# Tuning an antibody Fv against a nucleotidyl transferase domain protein

The target is a polymerase nucleotidyl transferase domain-containing protein from Bacillota. Its site combines a helical face, bearing hydrophobic side chains and a lysine, with neighboring acidic loops.

Target sequence: MVKVPESIQRIVEDYVQKISTQIPIKKAILFGSYAKGTYDKDSDIDLAIFSDYFLEMEGVHAFKFLFMQTLEYDVDLEPLAFTVADYEEPVGIVEDILKTGIEIQFPTIPKAS

Starting Fv: VH: QVQLVQSGAEVKKPGSSVKVSCKASGGTSDAADYSWVRQAPGQGLEYLGYILAPFSLTNYNEKFKGRVTITADKSTSTAYMELSSLRSEDTAVYYCARDEHEYDDDPMYFYVWGQGTMVTVSS VL: DVVMTQSPLSLPVTLGQPASISCRSSQSLSRRRSRGLHNWFQQRPGQSPRRLIYKVDVKDSGVPDRFSGSGSGTDFTLKISRVEAEDVGVYYCMQSFQLPYTFGQGTKLEIK

Predicted structure:
């Protein structure tokens, strides 16, 4: 079991929680060196956010939406935007993310009926 | 070429609020962000916050916590900055700035600036 | 907050001579995917600031060739190869690495 530093875990959970209050998130997955246990002091924090809300955005807007909300953290947090289809039929980098990544838990906001 | 035109100078009493407008003309409008910066007389530049207008997503410099509100109206291409509980130290020229270009891997900031709005806070 | 420190704060220059302004950040401005982390602005007397350089060394459209930016990590430099009369004003560096965005104190350039 790969051990993520507690400070990094808290930052990623806080970021994902913040995003989840704004858009519906299918999955959030930490990947890269922190998920593999190969990190050092200069490593970035790679995070995959899977949401169909990004289908309603132009790609540049999805990047800006995620990136601008990393700037309040004192770490190199690098989120990537994916669709639910990318999660359900993975190819390329998403295959690697699902194999080696660590899922980030976040509260699900109940929908009113 | 985008131009930003701000509302006129204001004289305010301590404890009151001011709302400065910033109207964009002559450019593409839908994917804009707006930032606000101030400059006290004879002093440097100080960041207040931004808005990503398509999302109404804001961020404020914590130094101004609770006193700054930034909004935008996409239908009129106008951004607004409201500063409440004014103090004499808030006397400054207030600038809006907007980004017309978007890059896939880097945000651009403060590309186009408004002419500035002098806000004077005195009793 | 990232503190941006400019040097010198006052820069008298003889017309036609080079000028150099230093900007130092309190922490490294380095991200793997982002390169627009350091910027330079010019404020001419009585005018709004104007962006000169973004992404450390990329000049904005209409900025004369005599201006150049360089640097990495914590140390950044704005150079003017031959100062002209219209270059009089205050120059600010700014970091866009971390919120809140912060500016240097400004460097006032004057002709001797």
């Amino acid at each position: 079991m790969v051990k993520v530093p507690e400070s990094i875990q808290r930052i990623v959970e806080d970021y994902v929680q913040k995003i989840s209050t704004q858009i519906p998130i299918k999955k959030a997955i930490l990947f890269g060196s922190y998920a593999k246990g190969t990190y050092d002091k200069d490593s970035d924090i790679d995070l995959a956010i899977f949401s169909d809300y990004f289908l309603e955005m132009e790609g540049v807007h999805a990047f800006k939406f995620l990136f601008m909300q990393t700037l309040e953290y004192d770490v190199d947090l690098e989120p990537l935007a994916f669709t639910v289809a990318d999660y359900e039929e993975p190819v390329g980098i998403v295959e690697d993310i699902l194999k080696t990544g660590i899922e980030i838990q976040f509260p699900t906001i109940p929908k009113a009926s | 070429q985008v131009q930003l035109v701000q509302s006129g100078a204001e004289v305010k009493k301590p404890g009151s609020s001011v709302k400065v407008s910033c109207k964009a003309s002559g450019g593409t409008s839908d994917a804009a962000d707006y930032s606000w910066v101030r400059q006290a007389p004879g002093q440097g530049l100080e960041y207040l916050g931004y808005i990503l207008a398509p999302f109404s997503l804001t961020n404020y410099n914590e130094k101004f916590k609770g006193r700054v509100t930034i909004t935008a109206d996409k239908s009129t291409s106008t951004a607004y900055m409201e500063l409440s509980s004014l103090r004499s130290e808030d006397t400054a020229v207030y600038y809006c700035a907007r980004d017309e270009h978007e890059y896939d891997d880097d945000p651009m900031y403060f590309y186009v600036w408004g002419q500035g709005t002098m806000v004077t806070v005195s009793s | 907050d990232v503190v941006m420190t400019q040097s010198p704060l006052s820069l008298p220059v003889t017309l036609g001579q080079p000028a150099s302004i230093s900007c130092r950040s309190s922490q490294s401005l380095s991200r793997r995917r982002s390169r627009g982390l350091h910027n330079w602005f010019q404020q001419r007397p009585g005018q709004s600031p104007r962006r000169l350089i973004y992404k450390v060394d990329v000049k904005d459209s209409g900025v004369p060739d005599r201006f150049s930016g360089s640097g990495s990590g914590t140390d950044f430099t704005l150079k003017i190869s031959r100062v002209e009369a219209e270059d009089v004003g205050v120059y600010y560096c700014m970091q866009s690495f971390q919120l809140p965005y912060t500016f240097g104190q400004g460097t006032k350039l004057e002709i001797k």

All structures and binding changes here are computational predictions rather than measurements. Binder residues carry H: (heavy) or L: (light) and are numbered sequentially along each chain; target residues have no prefix. Each step mutates the incumbent, the best design so far.

## 1. L:30 and L:98

The mutations are S to L at position L:30 and Q to L at L:98. The serine grazes D76, and the glutamine hydrogen-bonds to D74.

The calculation favors the pair, which enters the incumbent. L:L30 still only grazes D76, while L:L98 packs against Y73 and D74. That packing may explain the gain, though neither mutation is tested alone.

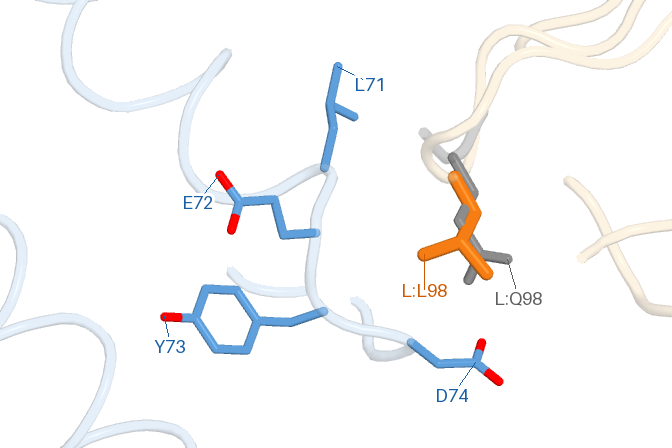
Q to L at L:98 near Y73 and D74, with the old side chain gray, the new one orange and target residues blue. Only one of the repeated predictions is pictured each time, with dashes for its possible hydrogen bonds; the text goes by what most predictions agree on, which may be fewer bonds.

## 2. L:31, L:35 and L:98

This step combines R to K at position L:31, R to H at L:35 and L to H at L:98. L:R31 touches F67, salt-bridges D76 and hydrogen-bonds to the L77 backbone. L:R35 has no stable contact; L:L98 meets Y73 and D74.

The variant scores far below the incumbent and cannot be placed reliably. Lysine may be unable to reproduce arginine's spread of hydrogen bonds, but either histidine could also contribute.

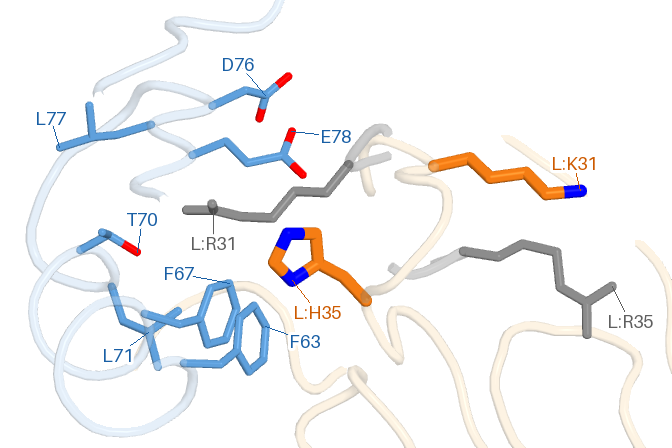
R to K at L:31 and R to H at L:35, near F67, D76 and L77.

## 3. L:32 and L:98

R to K at position L:32 accompanies L to H at L:98. The arginine salt-bridges D44 and D46, and its backbone bonds to D76; the leucine rests against Y73 and D74.

The pair is strongly disfavored by the calculation, leaving the binding geometry uncertain. The histidine shared with step 2 is one suspect, and disturbed pairing with the aspartates is another.

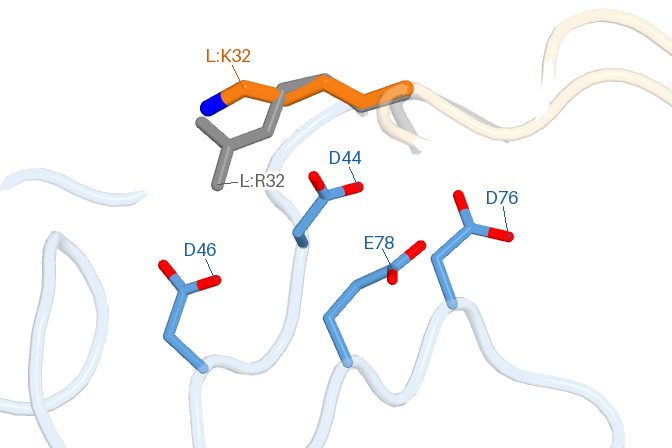
R to K at L:32, near D44, D46 and D76.

## 4. H:33 and L:31

D to W at position H:33 replaces a salt-bridge partner of K64. R to L at L:31 replaces the arginine contacting F67, D76 and L77.

The combination is computed to be highly unfavorable, and no dependable pose emerges. Neither hydrophobic replacement can form a salt bridge, a likely cause.

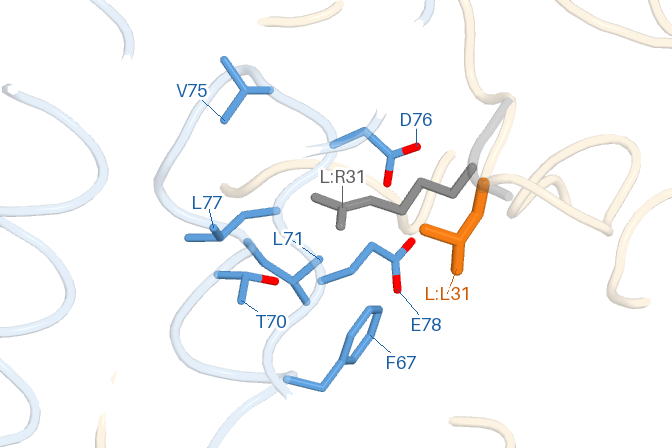
R to L at L:31, overlaid on the incumbent's pose near F67, D76 and L77.

## 5. H:99 and L:99

Here D to W at position H:99 joins L to I at L:99. H:D99 also salt-bridges K64, while L:L99 holds L71 through packing and a backbone-to-backbone hydrogen bond.

The result scores far below the incumbent. Isoleucine keeps both L71 interactions, tryptophan packs against K64 and M68, and H:F55 gains Y53. The added packing probably fails to repay the lost salt bridge, although isoleucine's branching could also cost something.

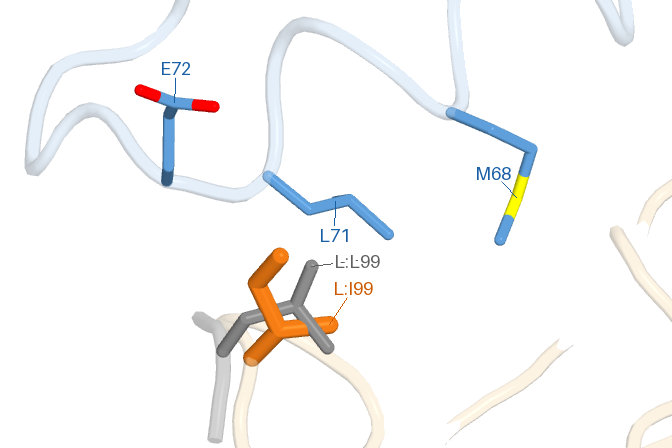
L to I at L:99, near M68, L71 and E72.

## 6. H:59 and H:99

The mutations are N to M at position H:59, which skims E72, and D to G at H:99, which pairs with K64.

The calculation strongly disfavors them and yields no trustworthy placement. As in step 5, removing a carboxylate beside K64 is a plausible cause; glycine may also loosen CDR-H3.

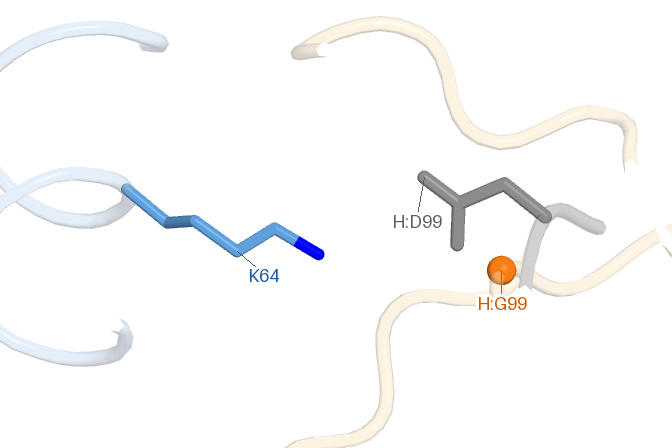
D to G at H:99, beside K64.

## 7. H:107 and L:31

P to Y at position H:107 comes with R to P at L:31. Both original residues touch F67, and the arginine also engages D76 and L77.

This variant is computed to be very unfavorable, with its contacts unresolved. Proline removes the charge facing D76, and both mutations could alter loop shape.

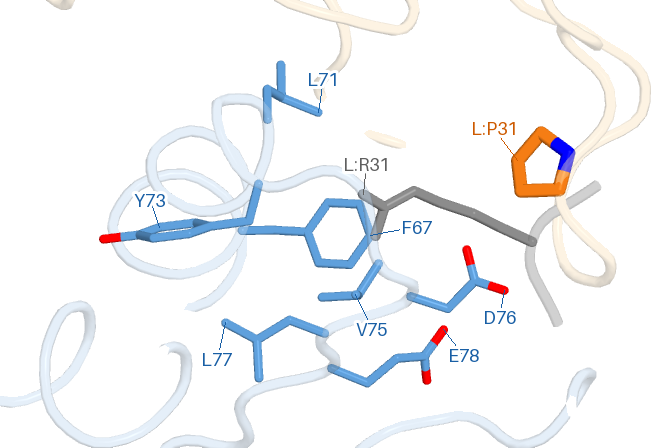
R to P at L:31, near F67, D76 and L77.

## 8. H:59 and L:31

This step pairs N to Y at position H:59, marginally touching E72, with R to S at L:31, which contacts F67, D76 and L77.

It scores far below the incumbent and lacks a reliable pose. Short, neutral serine presumably cannot replace arginine's reach and charge.

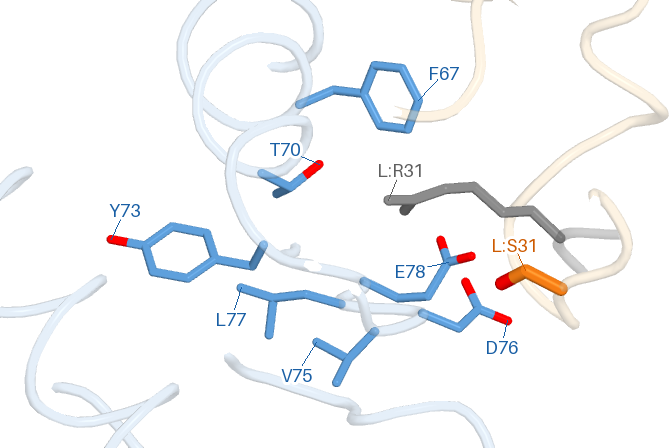
R to S at L:31, overlaid on the incumbent's pose near F67, D76 and L77.

## 9. H:33, L:97 and L:98

The mutations are D to Y at position H:33, F to L at L:97 and L to V at L:98. The aspartate pairs with K64, the phenylalanine brushes L71 and D74, and the leucine lies against Y73 and D74.

The set is heavily disfavored by the calculation, and its placement is uncertain. Losing a K64 salt bridge would fit step 4, though the smaller CDR-L3 side chains may matter too.

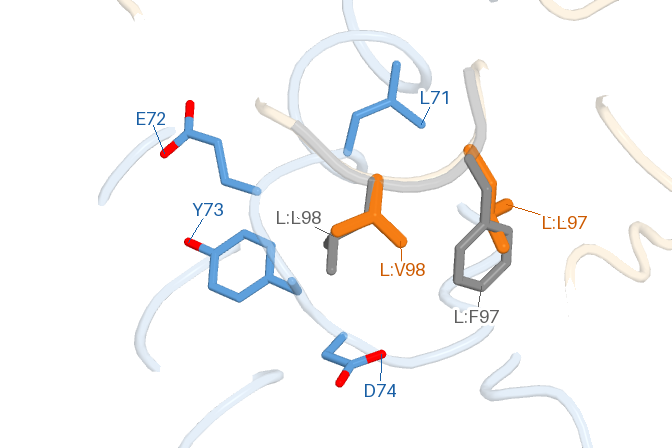
F to L at L:97 and L to V at L:98, overlaid on the incumbent's pose near L71, Y73 and D74.

## 10. H:31, H:55 and H:57

A to D at position H:31 accompanies F to P at H:55 and L to H at H:57. The alanine grazes H61, the phenylalanine contacts M57, H61 and F65, and the leucine touches Q69.

The variant scores above the incumbent and replaces it. H:D31 packs against H61 and hydrogen-bonds to the E58 backbone, despite their like charges. H:P55 meets Q22, I23, Y53 and F65, while H:H57 bonds to Q22 and touches F65 and Q69.

H:S29 and H:A53 gain hydrogen bonds to E58 and H61, respectively. The broader heavy-chain footprint seems to outweigh light-chain losses, including the contacts of L:R31 with F67 and L:L98 with Y73.

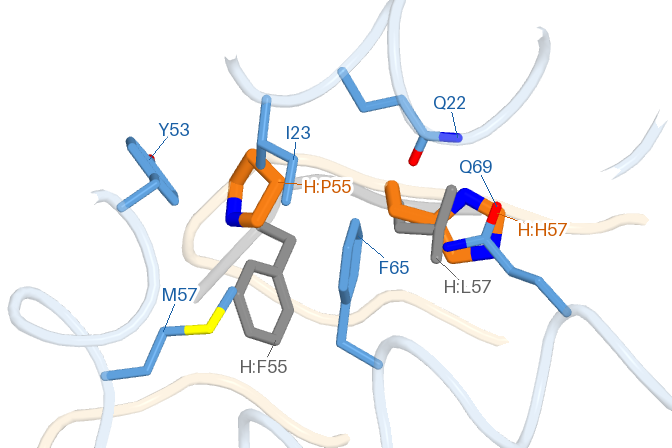
F to P at H:55 and L to H at H:57 near Q22, Y53 and F65, with the old binder overlaid on the new pose.

## 11. H:57 and L:99

H to N at position H:57 is paired with L to M at L:99. The histidine engages Q22, F65 and Q69; the leucine holds L71.

The calculation strongly disfavors the pair. Asparagine hydrogen-bonds to Q22 and Q69 but gives up F65, H:P55 loses Q22, and methionine preserves the L71 interactions. Lost ring packing may contribute, but the contacts hardly explain so large a drop.

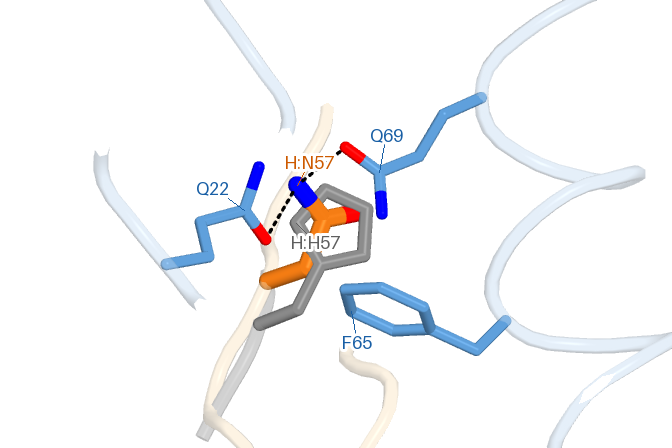
H to N at H:57, near Q22, F65 and Q69.

## 12. H:52, H:55 and L:32

The mutations are L to M at position H:52, P to N at H:55 and R to K at L:32. H:L52 contacts H61, K64 and M68; H:P55 meets Q22, I23, Y53 and F65; L:R32 salt-bridges D44.

The set is computed to be unfavorable, and the pose shifts. Methionine touches K64 and F65, asparagine makes only glancing contacts, and lysine bonds to the D42 backbone instead of pairing with D44. Thinner CDR-H2 packing and the missing salt bridge are both plausible costs.

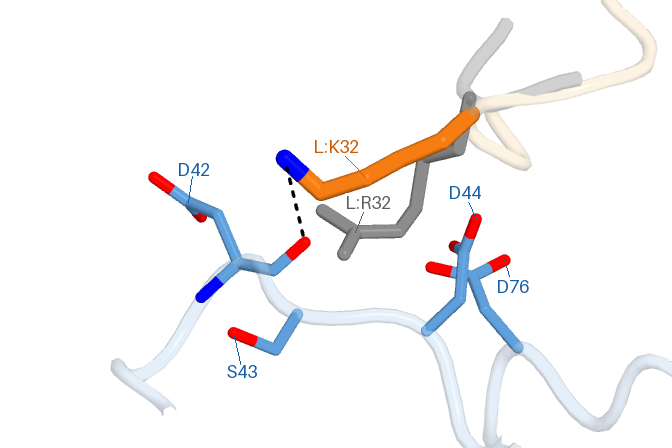
R to K at L:32, near D42, D44 and D76.

## 13. H:50 and H:59

Y to L at position H:50 replaces a ring lying against M68. N to Y at H:59 replaces a residue now without a steady partner.

The variant scores below the incumbent. Leucine scarcely reaches M68, the new tyrosine packs against E72, and H:S29 and H:D31 lose their E58 hydrogen bonds. Gains around E72 apparently do not compensate.

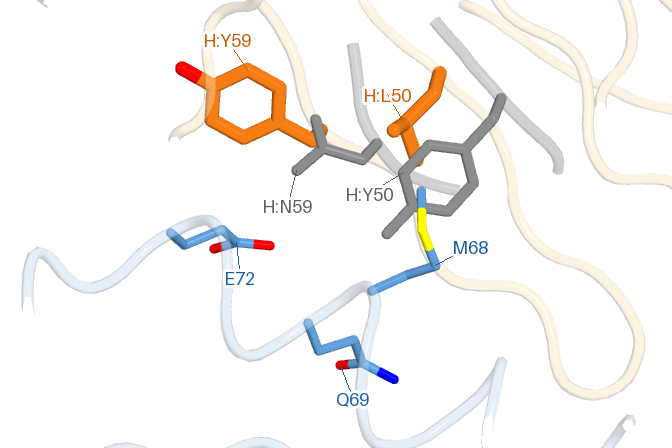
Y to L at H:50 and N to Y at H:59, near M68, Q69 and E72.

## 14. H:33 and L:99

This step combines D to R at position H:33, which pairs with K64, and L to I at L:99, which holds L71.

It is sharply disfavored by the calculation, with no credible pose. Arginine would likely repel K64, though isoleucine, also present in step 5, may share the blame.

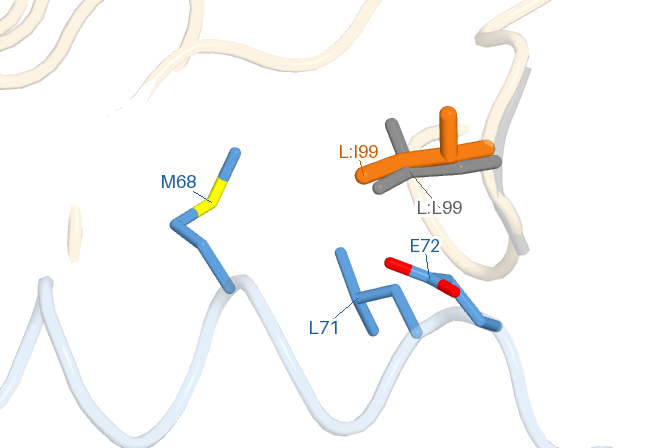
L to I at L:99, overlaid on the incumbent's pose near M68, L71 and E72.

## 15. H:31 and H:100

D to E at position H:31 joins E to L at H:100. H:D31 touches H61 and bonds to the E58 backbone; H:E100 has no lasting target contact.

The pair is computed to be favorable and is kept. H:E31 retains those interactions and adds packing against E58, still near its like charge. H:L100 makes no steady contact. L:R33 gains a D44 salt bridge, while H:S29 loses its E58 bond and H:P55 loses Q22. Glutamate's reach may help, as might removing a negative charge from a binder facing an acidic site.

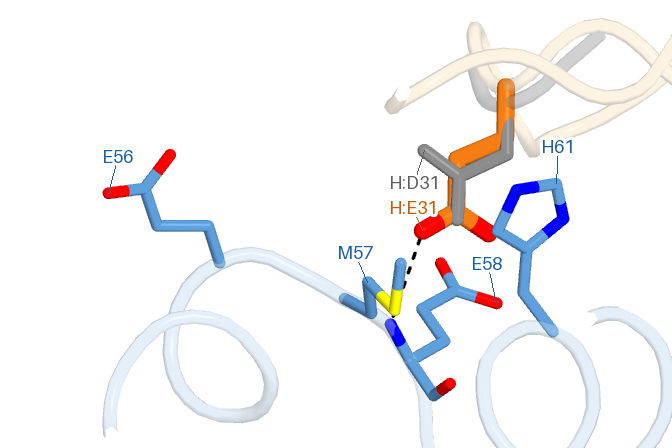
D to E at H:31, near E58 and H61.

## What this target wants

The step 15 design is the overall best and scores far above the start. It carries L:L30, L:L98, H:E31, H:P55, H:H57 and H:L100.

Final Fv: VH: QVQLVQSGAEVKKPGSSVKVSCKASGGTSDEADYSWVRQAPGQGLEYLGYILAPPSHTNYNEKFKGRVTITADKSTSTAYMELSSLRSEDTAVYYCARDLHEYDDDPMYFYVWGQGTMVTVSS VL: DVVMTQSPLSLPVTLGQPASISCRSSQSLLRRRSRGLHNWFQQRPGQSPRRLIYKVDVKDSGVPDRFSGSGSGTDFTLKISRVEAEDVGVYYCMQSFLLPYTFGQGTKLEIK

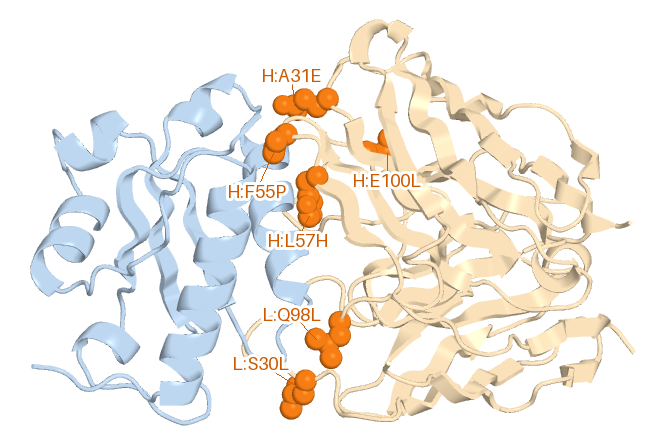
The final complex, with the target pale blue, the binder pale orange and side chains that differ from the start as orange spheres.

The predictions favor complementary charges: aspartates at H:33 and H:99 for K64, and CDR-L1 arginines for the acidic loops. In the final model, L:R31 pairs with D74, L:R33 pairs with D44, and L:R32 touches D42.

They also favor aromatic or aliphatic cover along the helical face. H:Y50, H:L52, H:M108 and L:Y101 surround M68, H:P107 meets F63 and F67, and L:L99 holds L71, with L:L98 nearby against D74. Compact H:P55 fits against I23, Y53 and F65, H:H57 combines ring packing with a Q22 hydrogen bond, and H:E31 reaches the E58 backbone.

Variants that remove either K64 partner, replace L:R31 or L:R32 even with lysine, exchange the leucines at L:98 or L:99, or give up the final rings at H:50, H:55 or H:57 are all predicted to fare worse. Because every step changes more than one residue, these preferences for individual positions remain inferences.